# Side-chain swaps in a minibinder against an actinomycete acyl carrier protein

The starting design is a helical minibinder of 70 residues with no well-defined place on its target, an acyl carrier protein from Actinomycetes. All structures and effects described here come from computer prediction, not from measurement.

Target sequence: MNDQATQAVVGYLVEAITTRLENVDLPADPVTGDSAFEDLGLDSINLVELALLVERELRVVVTDAQLAEWGTVGAAGAHIAASVTDSSVVPQPANPGGAS

Starting design: PSEEEILAREVEELYAEVMRLIEEKGSRASPETRRRIARAMRKYEEAKSRGNLENAFRALELAYEEIEAV

Predicted structure:
Amino acid sequence: MNDQATQAVVGYLVEAITTRLENVDLPADPVTGDSAFEDLGLDSINLVELALLVERELRVVVTDAQLAEWGTVGAAGAHIAASVTDSSVVPQPANPGGAS
Amino acid sequence: PSEEEILAREVEELYAEVMRLIEEKGSRASPETRRRIARAMRKYEEAKSRGNLENAFRALELAYEEIEAV
């Protein structure tokens, strides 16, 4: 049950990282839940961007420090999913490389 | 003063210092540095408009670090 919400948030995070963040020089490997933010080359302002997207679209307040502390897309997804009290507002993840 | 009031004042003070530095030396920054500063300032405005003082302050710190190094 909670795994589905976590995977929806992870999918959202993957899509946001790959298509919505500015000045991101991602590695050739696909972004997955196992990806560490540090290994993706995300700088601190990328994490602020991601935090603001999460707050706006998922209604969960997070900070760049929390994202960095959680370390990976999957860990962030699990923590964010646990904070979502209304799962109906969680966007369904799109495939990586969707319209941008 | 509450923690929120202290942070709000610190946000305003850091904003003023960042803007002063941009006026002083922004024209000497590389195009890449100017883009990073502009992006950070836009994130500051977004966070501030939502009342997220921690992310607003953090965005200003990032802009400050960029312009200070110029």
């Amino acid at each position: 049950m909670n795994d589905q919400a976590t995977q929806a948030v992870v999918g959202y995070l993957v899509e946001a990282i790959t298509t919505r963040l500015e000045n991101v020089d991602l590695p050739a490997d696909p972004v997955t839940g196992d990806s560490a933010f540090e290994d993706l080359g995300l700088d601190s302002i990328n994490l602020v961007e991601l935090a603001l997207l999460v707050e706006r679209e998922l209604r969960v307040v997070v900070t760049d420090a929390q994202l960095a502390e959680w370390g990976t897309v999957g860990a962030a997804g699990a923590h964010i999913a646990a904070s979502v009290t209304d799962s109906s507002v969680v966007p369904q993840p799109a495939n990586p490389g969707g319209a941008s | 003063p509450s923690e929120e009031e202290i942070l709000a004042r610190e946000v305003e003070e850091l904003y003023a210092e960042v803007m002063r530095l941009i006026e002083e030396k922004g024209s000497r920054a590389s195009p890449e540095t100017r883009r990073r500063i502009a992006r950070a300032m836009r994130k500051y405005e977004e966070a501030k408009s939502r009342g997220n003082l921690e992310n607003a302050f953090r965005a200003l710190e990032l802009a400050y670090e960029e312009i200070e190094a110029v």

Each mutant is built from, and compared with, the working design, meaning the best one so far. Swaps always refer to the binder.

## R42Y, K43Y and R50H

Swapping R42Y, K43Y and R50H together is predicted to leave binding about the same. Aromatic rings replace three positive side chains on the binder's second helix, but the complex remains too uncertain to assign contacts. The starting design stays.

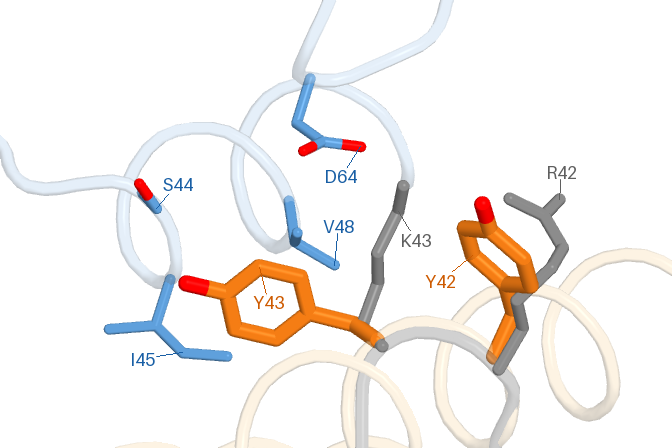
K43Y and R42Y near target S44, I45, V48 and D64, with the old binder laid onto the new pose, old side chains in gray, new ones in orange and target residues in blue. In every panel, a dashed line is a polar contact in that particular model; a bond that most other predictions lack is treated as absent in the text.

## R42Q, R50Q and E54A

The mutant carrying R42Q, R50Q and E54A also shows no real change in predicted binding. Removing two positive charges from the second helix and a negative one from the third still yields no reliable placement, so these swaps are dropped.

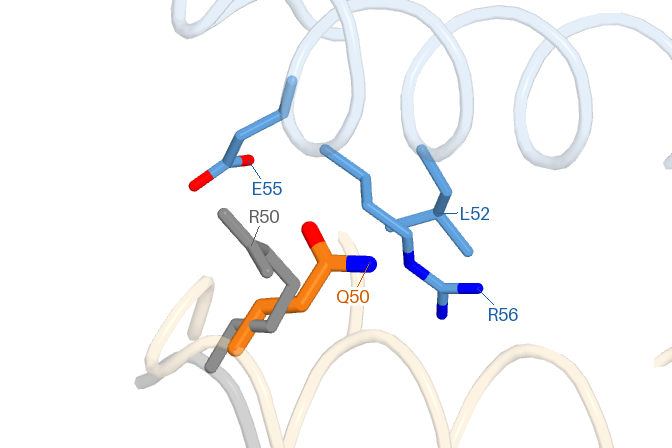
R50Q with target L52, E55 and R56.

## N55T

N55T is predicted to strengthen binding. The binder now takes a definite position, with T55, on the third helix, resting against target L52. Threonine has a methyl group that asparagine lacks, which plausibly makes it a better neighbor for leucine. This mutant becomes the working design.

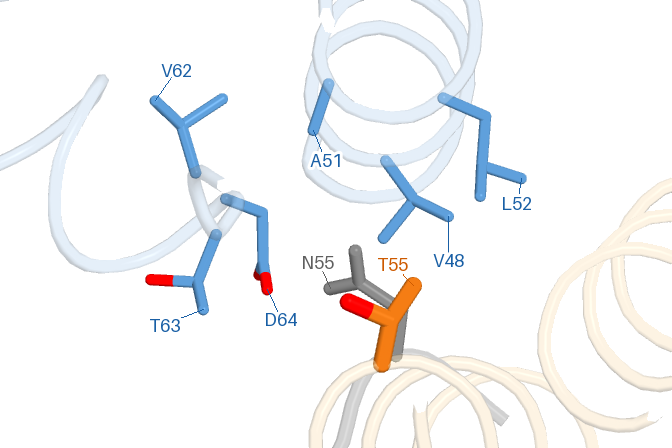
N55T among target V48, A51, L52 and D64.

## R39Q

Binding is predicted to weaken with R39Q. On the second helix, R39 lies against target I45 and forms a salt bridge with target E49. Glutamine is shorter and neutral, and with it the binder cannot be placed reliably. This design may depend on that charge pair, and R39 stays.

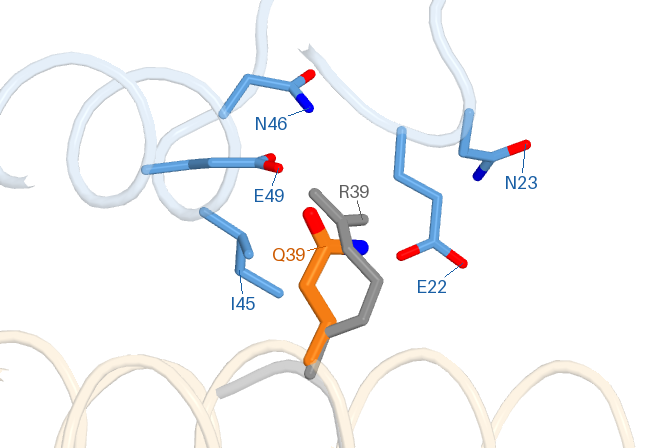
R39Q laid onto the earlier design's pose, near target E22, I45 and E49.

## R35Y, A47Q and L62M

Together, R35Y, A47Q and L62M are predicted to weaken binding greatly, and the mutant is discarded. Before the swaps, R35 has no lasting contact, A47 grazes target L52, and L62, on the third helix, sits against target S44 and I45. Afterward there is no dependable pose. Crowding at 47 or a poorer fit at 62 could be responsible, but the effects cannot be separated.

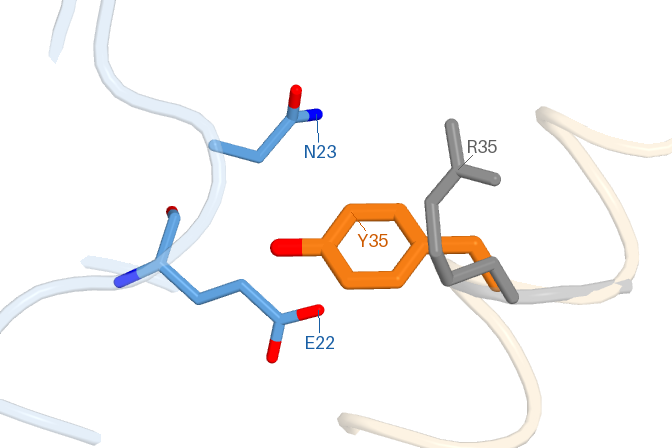
R35Y laid onto the earlier design's pose, beside target E22 and N23.

## L62P

A large predicted weakening of binding follows L62P. The leucine that meets target S44 and I45 is gone, and the placement becomes uncertain. Proline reaches less far and cannot donate a backbone hydrogen bond, so it probably damages both the contact and the helix. L62 is retained.

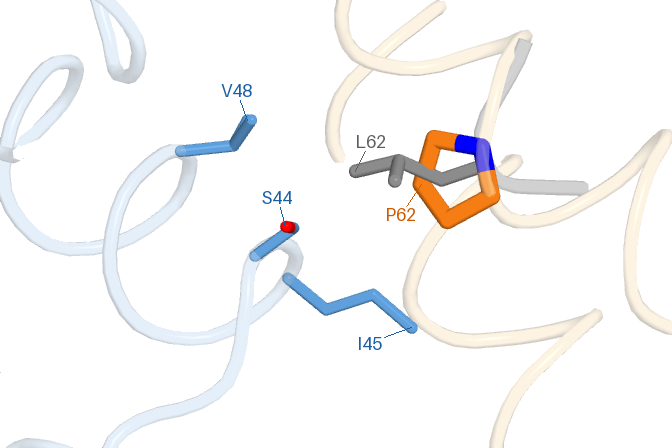
L62P laid onto the earlier design's pose, with target S44, I45 and V48.

## K43L

K43L is predicted to strengthen binding greatly. K43, on the second helix, lies against target V48, E49 and L52 and forms a salt bridge with E49. Leucine keeps those neighbors but gives up the bridge. Elsewhere, binder A47 settles against target L52, and binder R50 gains a hydrogen bond to that residue's backbone.

The likely explanation is that target V48 and L52 form a greasy patch, where a branched hydrocarbon is worth more than a charge pair. The working design now carries T55 and L43.

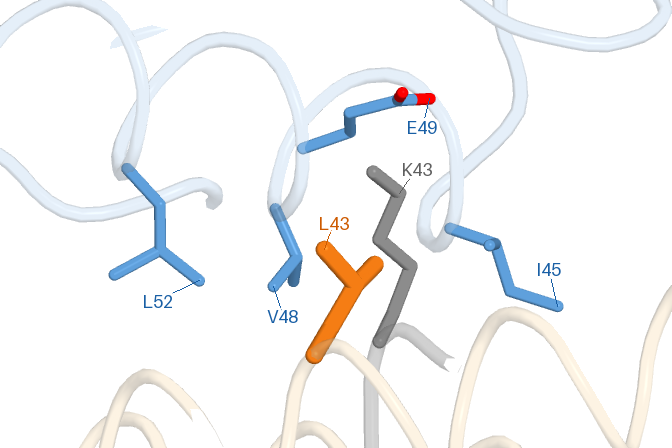
K43L against target I45, V48, E49 and L52.

## R39Q alongside L43

Tried on this new background, R39Q is predicted to weaken binding sharply. Here R39 lies along target E22 and I45 and donates a hydrogen bond to the E22 backbone, while the glutamine mutant has no trustworthy pose. Since arginine is no longer paired with target E49, that salt bridge cannot be the whole explanation for either loss. R39 stays.

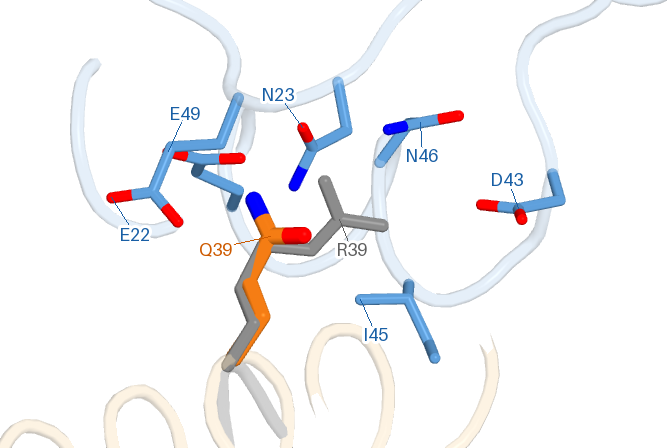
R39Q laid onto the earlier design's pose, near target E22, N23, I45 and E49.

## R58L

With R58L, predicted binding is much weaker. R58, on the third helix, rests on target D64 and forms a salt bridge with it. Leucine offers that carboxylate neither charge nor hydrogen bonds, which probably explains why the binder loses its defined position. The arginine is kept.

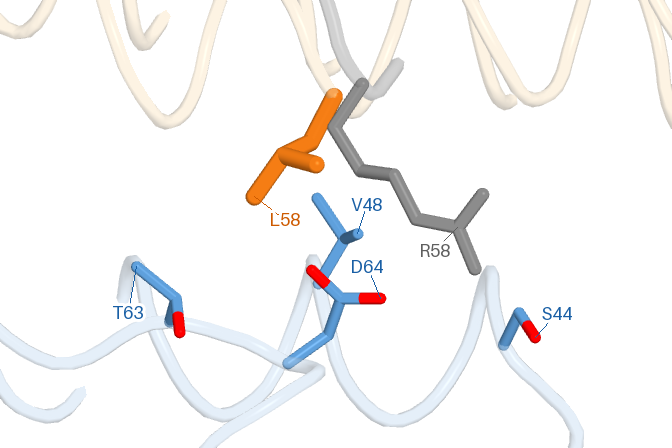
R58L with target S44, V48, T63 and D64.

## L43A

L43A is predicted to weaken binding severely. Whereas leucine covers target V48, E49 and L52, alanine only brushes target I45, and the binder adopts a different pose. Being nonpolar is evidently not enough: the side chain seems to need the bulk to fill this patch. L43 remains.

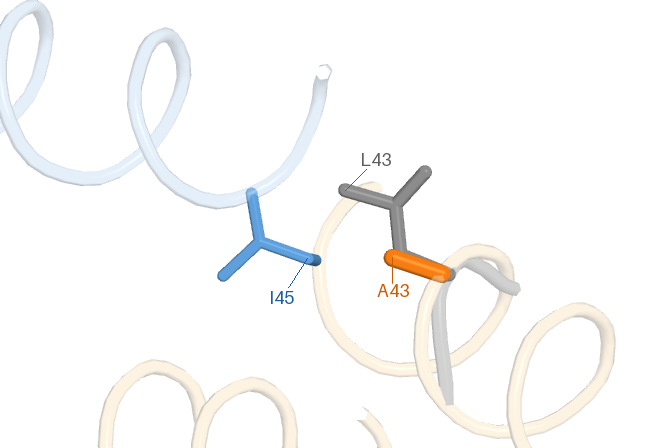
L43A near target I45, with the old binder laid onto the new pose.

## R39K

The conservative swap R39K is predicted to strengthen binding. Lysine preserves the hydrogen bond to the backbone of target E22 and the contact with target I45. It no longer lies along E22, but instead meets target E49 and forms a salt bridge there. Linking the E22 loop to E49 may outweigh the accompanying loss of a salt bridge between binder R50 and target E55. K39 joins the working design.

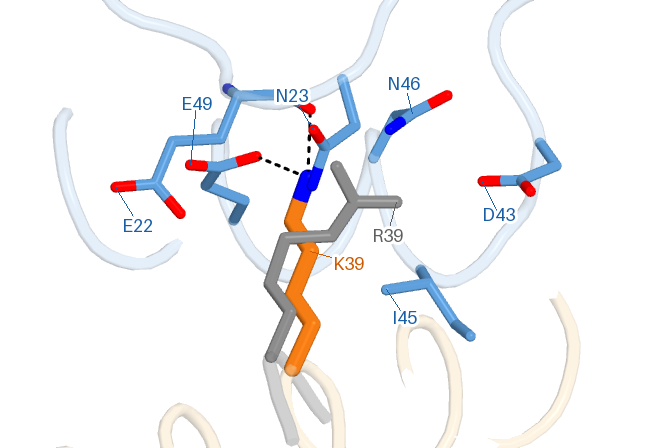
R39K among target E22, N23, I45 and E49.

## K39R, R50A and N52D

Combining K39R, R50A and N52D is predicted to weaken binding heavily. The mutant, which has no reliable pose, reverses the lysine swap and removes R50 from beside the similarly charged target R56. It also alters binder N52, a loop residue that hydrogen-bonds to target E55. Aspartate there would be expected to repel the glutamate, though its share of the loss is unknown. None of the swaps is kept.

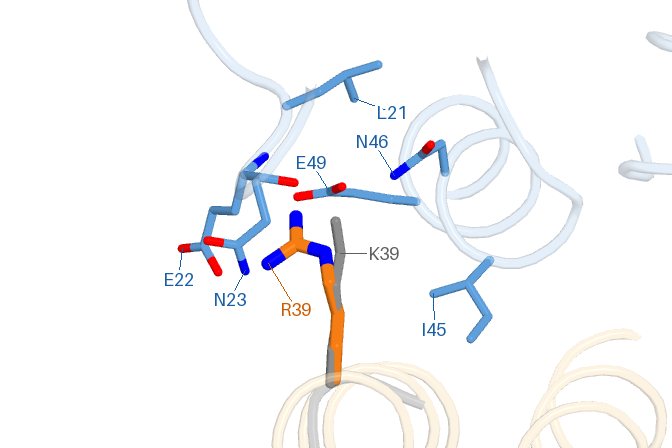
K39R laid onto the earlier design's pose, near target E22, I45 and E49.

## L62I

L62I weakens predicted binding. Isoleucine still meets target S44 and I45, and binder R58 even gains a hydrogen bond to S44, so the contacts do not explain the result. Branching next to the backbone may fit less well, or favor the helix less. Leucine stays.

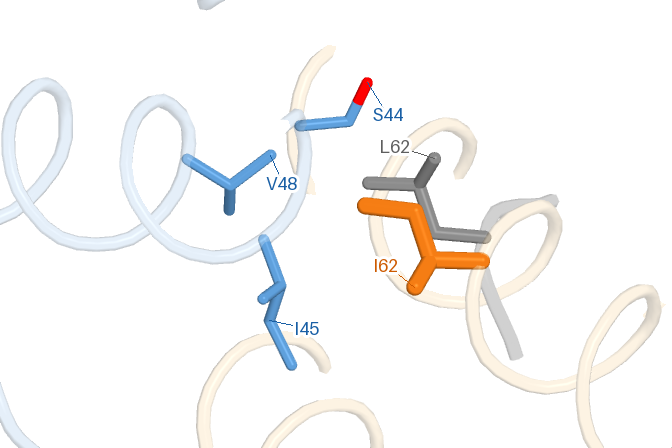
L62I beside target S44, I45 and V48.

## E54Q

Predicted binding is essentially unchanged by E54Q. Neither glutamate nor glutamine at this third-helix position holds a contact with the target, so the charge appears to matter little. The working design keeps E54.

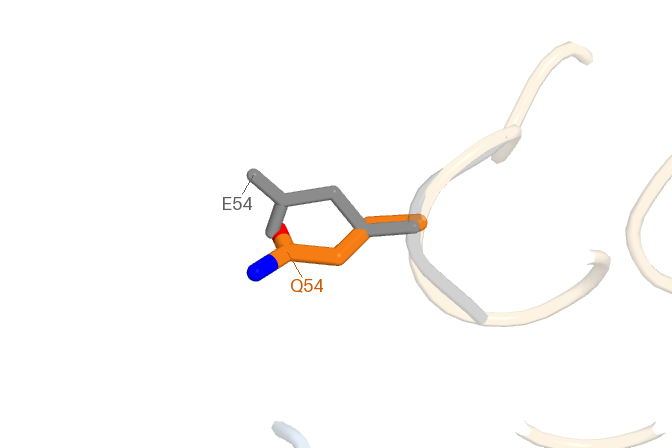
E54Q, with no target residue close enough to be drawn.

## E46N, L62R and E66M

The set E46N, L62R and E66M is predicted to weaken binding substantially and is rejected. On the second helix, N46 loses the contact that E46 makes with target L52. R62 still reaches target I45 but leaves S44, while M66 lies more fully against I45 than E66 does. Binder R50 also moves away from target R56. These apparent gains may be too small to repay the lost packing at 46 and 62.

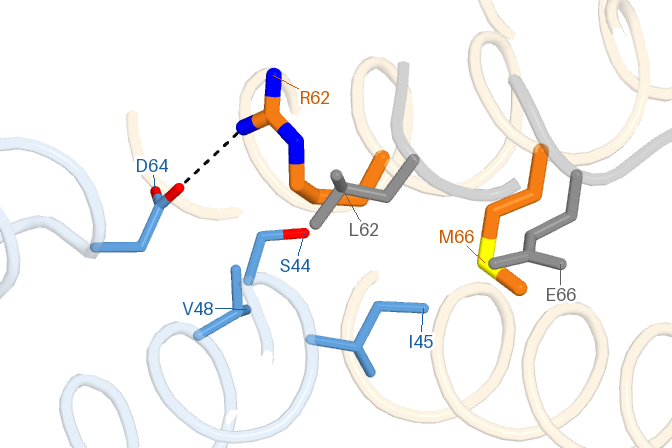
L62R and E66M with target S44, I45, V48 and D64.

## P31E, K39R and R50A

P31E, K39R and R50A together are predicted to weaken binding. Position 31 stays clear of the target with either side chain, and A50 only skims target E55, giving up the contact R50 has with target R56. R39 holds the backbone of target E22 but lacks lysine's salt bridge with target E49. The result agrees with the earlier preference for lysine over arginine without isolating it. The working design stands.

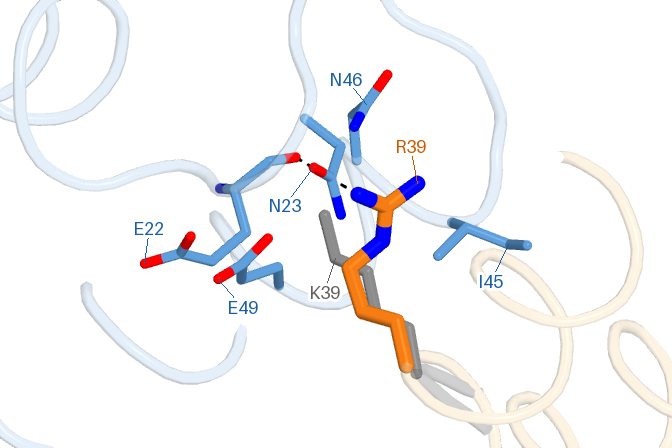
K39R near target E22, N23, I45 and E49.

## R35L, R58N and L62S

Predicted binding weakens greatly under R35L, R58N and L62S. L35 loses arginine's light touch on target N23. N58 still meets target D64, but through a hydrogen bond in place of the salt bridge. S62 hydrogen-bonds to target S44 and remains against I45, with far less nonpolar surface than leucine. The new hydrogen bonds seem poor substitutes for charge and bulk, and the mutant is set aside.

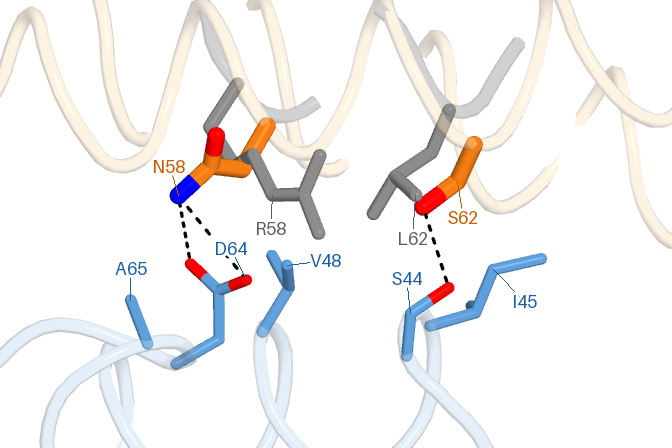
R58N and L62S with target S44, I45, V48 and D64.

## L62V

L62V is predicted to weaken binding by a wide margin. Valine retains target I45 but loses S44, while new contacts form between binder L43 and target I45 and between binder E54 and target T63. Valine branches like isoleucine but is shorter, and its larger penalty suggests that reach matters as well as shape. L62 is kept.

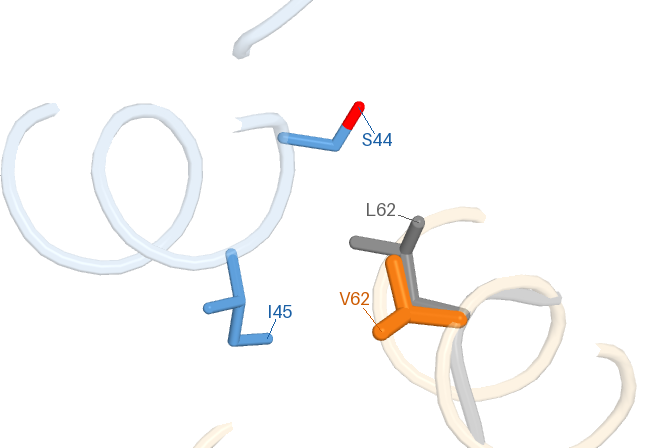
L62V beside target S44 and I45, with the old binder laid onto the new pose.

## K39Q, R50S and E54Q

The combination K39Q, R50S and E54Q is predicted to strengthen binding and becomes the working design. Q39 keeps the hydrogen bond to the backbone of target E22, lies against target E22, N23 and I45, and trades the salt bridge for hydrogen bonds to target N23 and E49. S50 only grazes target E55, ending the close approach of R50 to the positive target R56. Q54 stays off the interface.

Glutamine at 39 fares badly as a lone replacement for arginine, so its value appears to depend on the swaps at 50 and 54. Relief of charge repulsion may help, but R50A appears only in mutants with weaker predicted binding, so no single swap can take the credit.

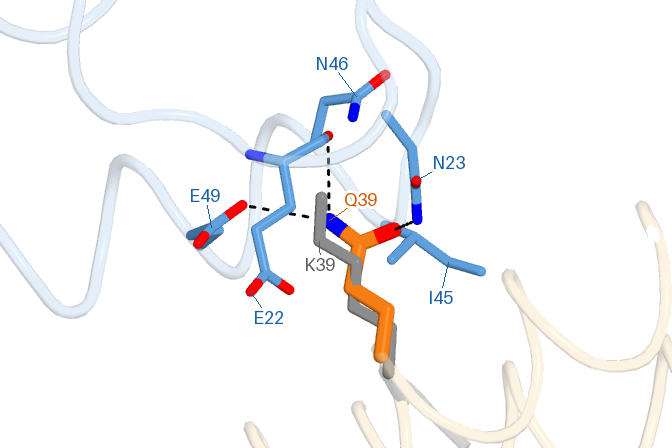
K39Q among target E22, N23, I45 and E49.

## The resulting design

The best design overall carries R39Q, K43L, R50S, E54Q and N55T. It has a confidently modelled interface and is predicted to bind far more strongly than the starting design.

Final sequence: PSEEEILAREVEELYAEVMRLIEEKGSRASPETRRRIAQAMRLYEEAKSSGNLQTAFRALELAYEEIEAV

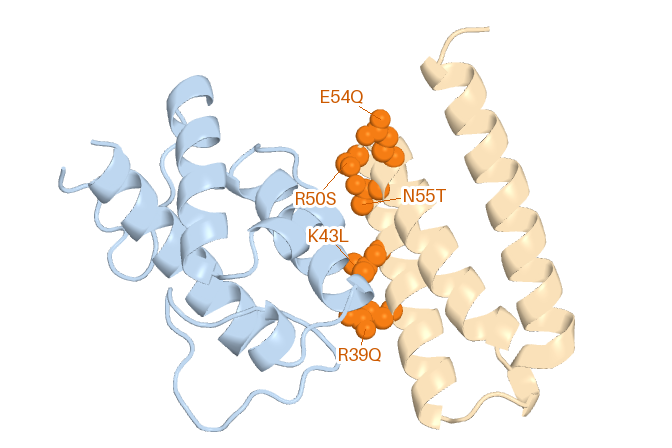
The whole final complex, with the target in pale blue, the binder in pale orange and side chains that differ from the start as orange spheres.

## What this target wants from a binder

The predictions favor a nonpolar center built on the binder's second and third helices. Leucine at 43 covers target V48 and L52, and binder E46, A47 and T55 gather around that same target leucine. At 62, leucine against target S44 and I45 does better than every alternative tried, including its isomer.

Around this center, the predictions favor matched polar partners. Binder R58 pairs with target D64, and binder N52 hydrogen-bonds to target E55. Position 39 suits a long hydrogen-bond donor that reaches both the E22 backbone and E49 of the target: lysine, or glutamine when accompanied by S50 and Q54. The final model also pairs binder R36 with target D43, binder R42 with target E22, and binder E46 with target R56, although no mutant isolates these salt bridges.

The predictions argue against shrinking 43, removing the charge at 58, and putting proline or a β-branched residue at 62. With less certainty, they also discourage an acid at binder position 52, facing target E55.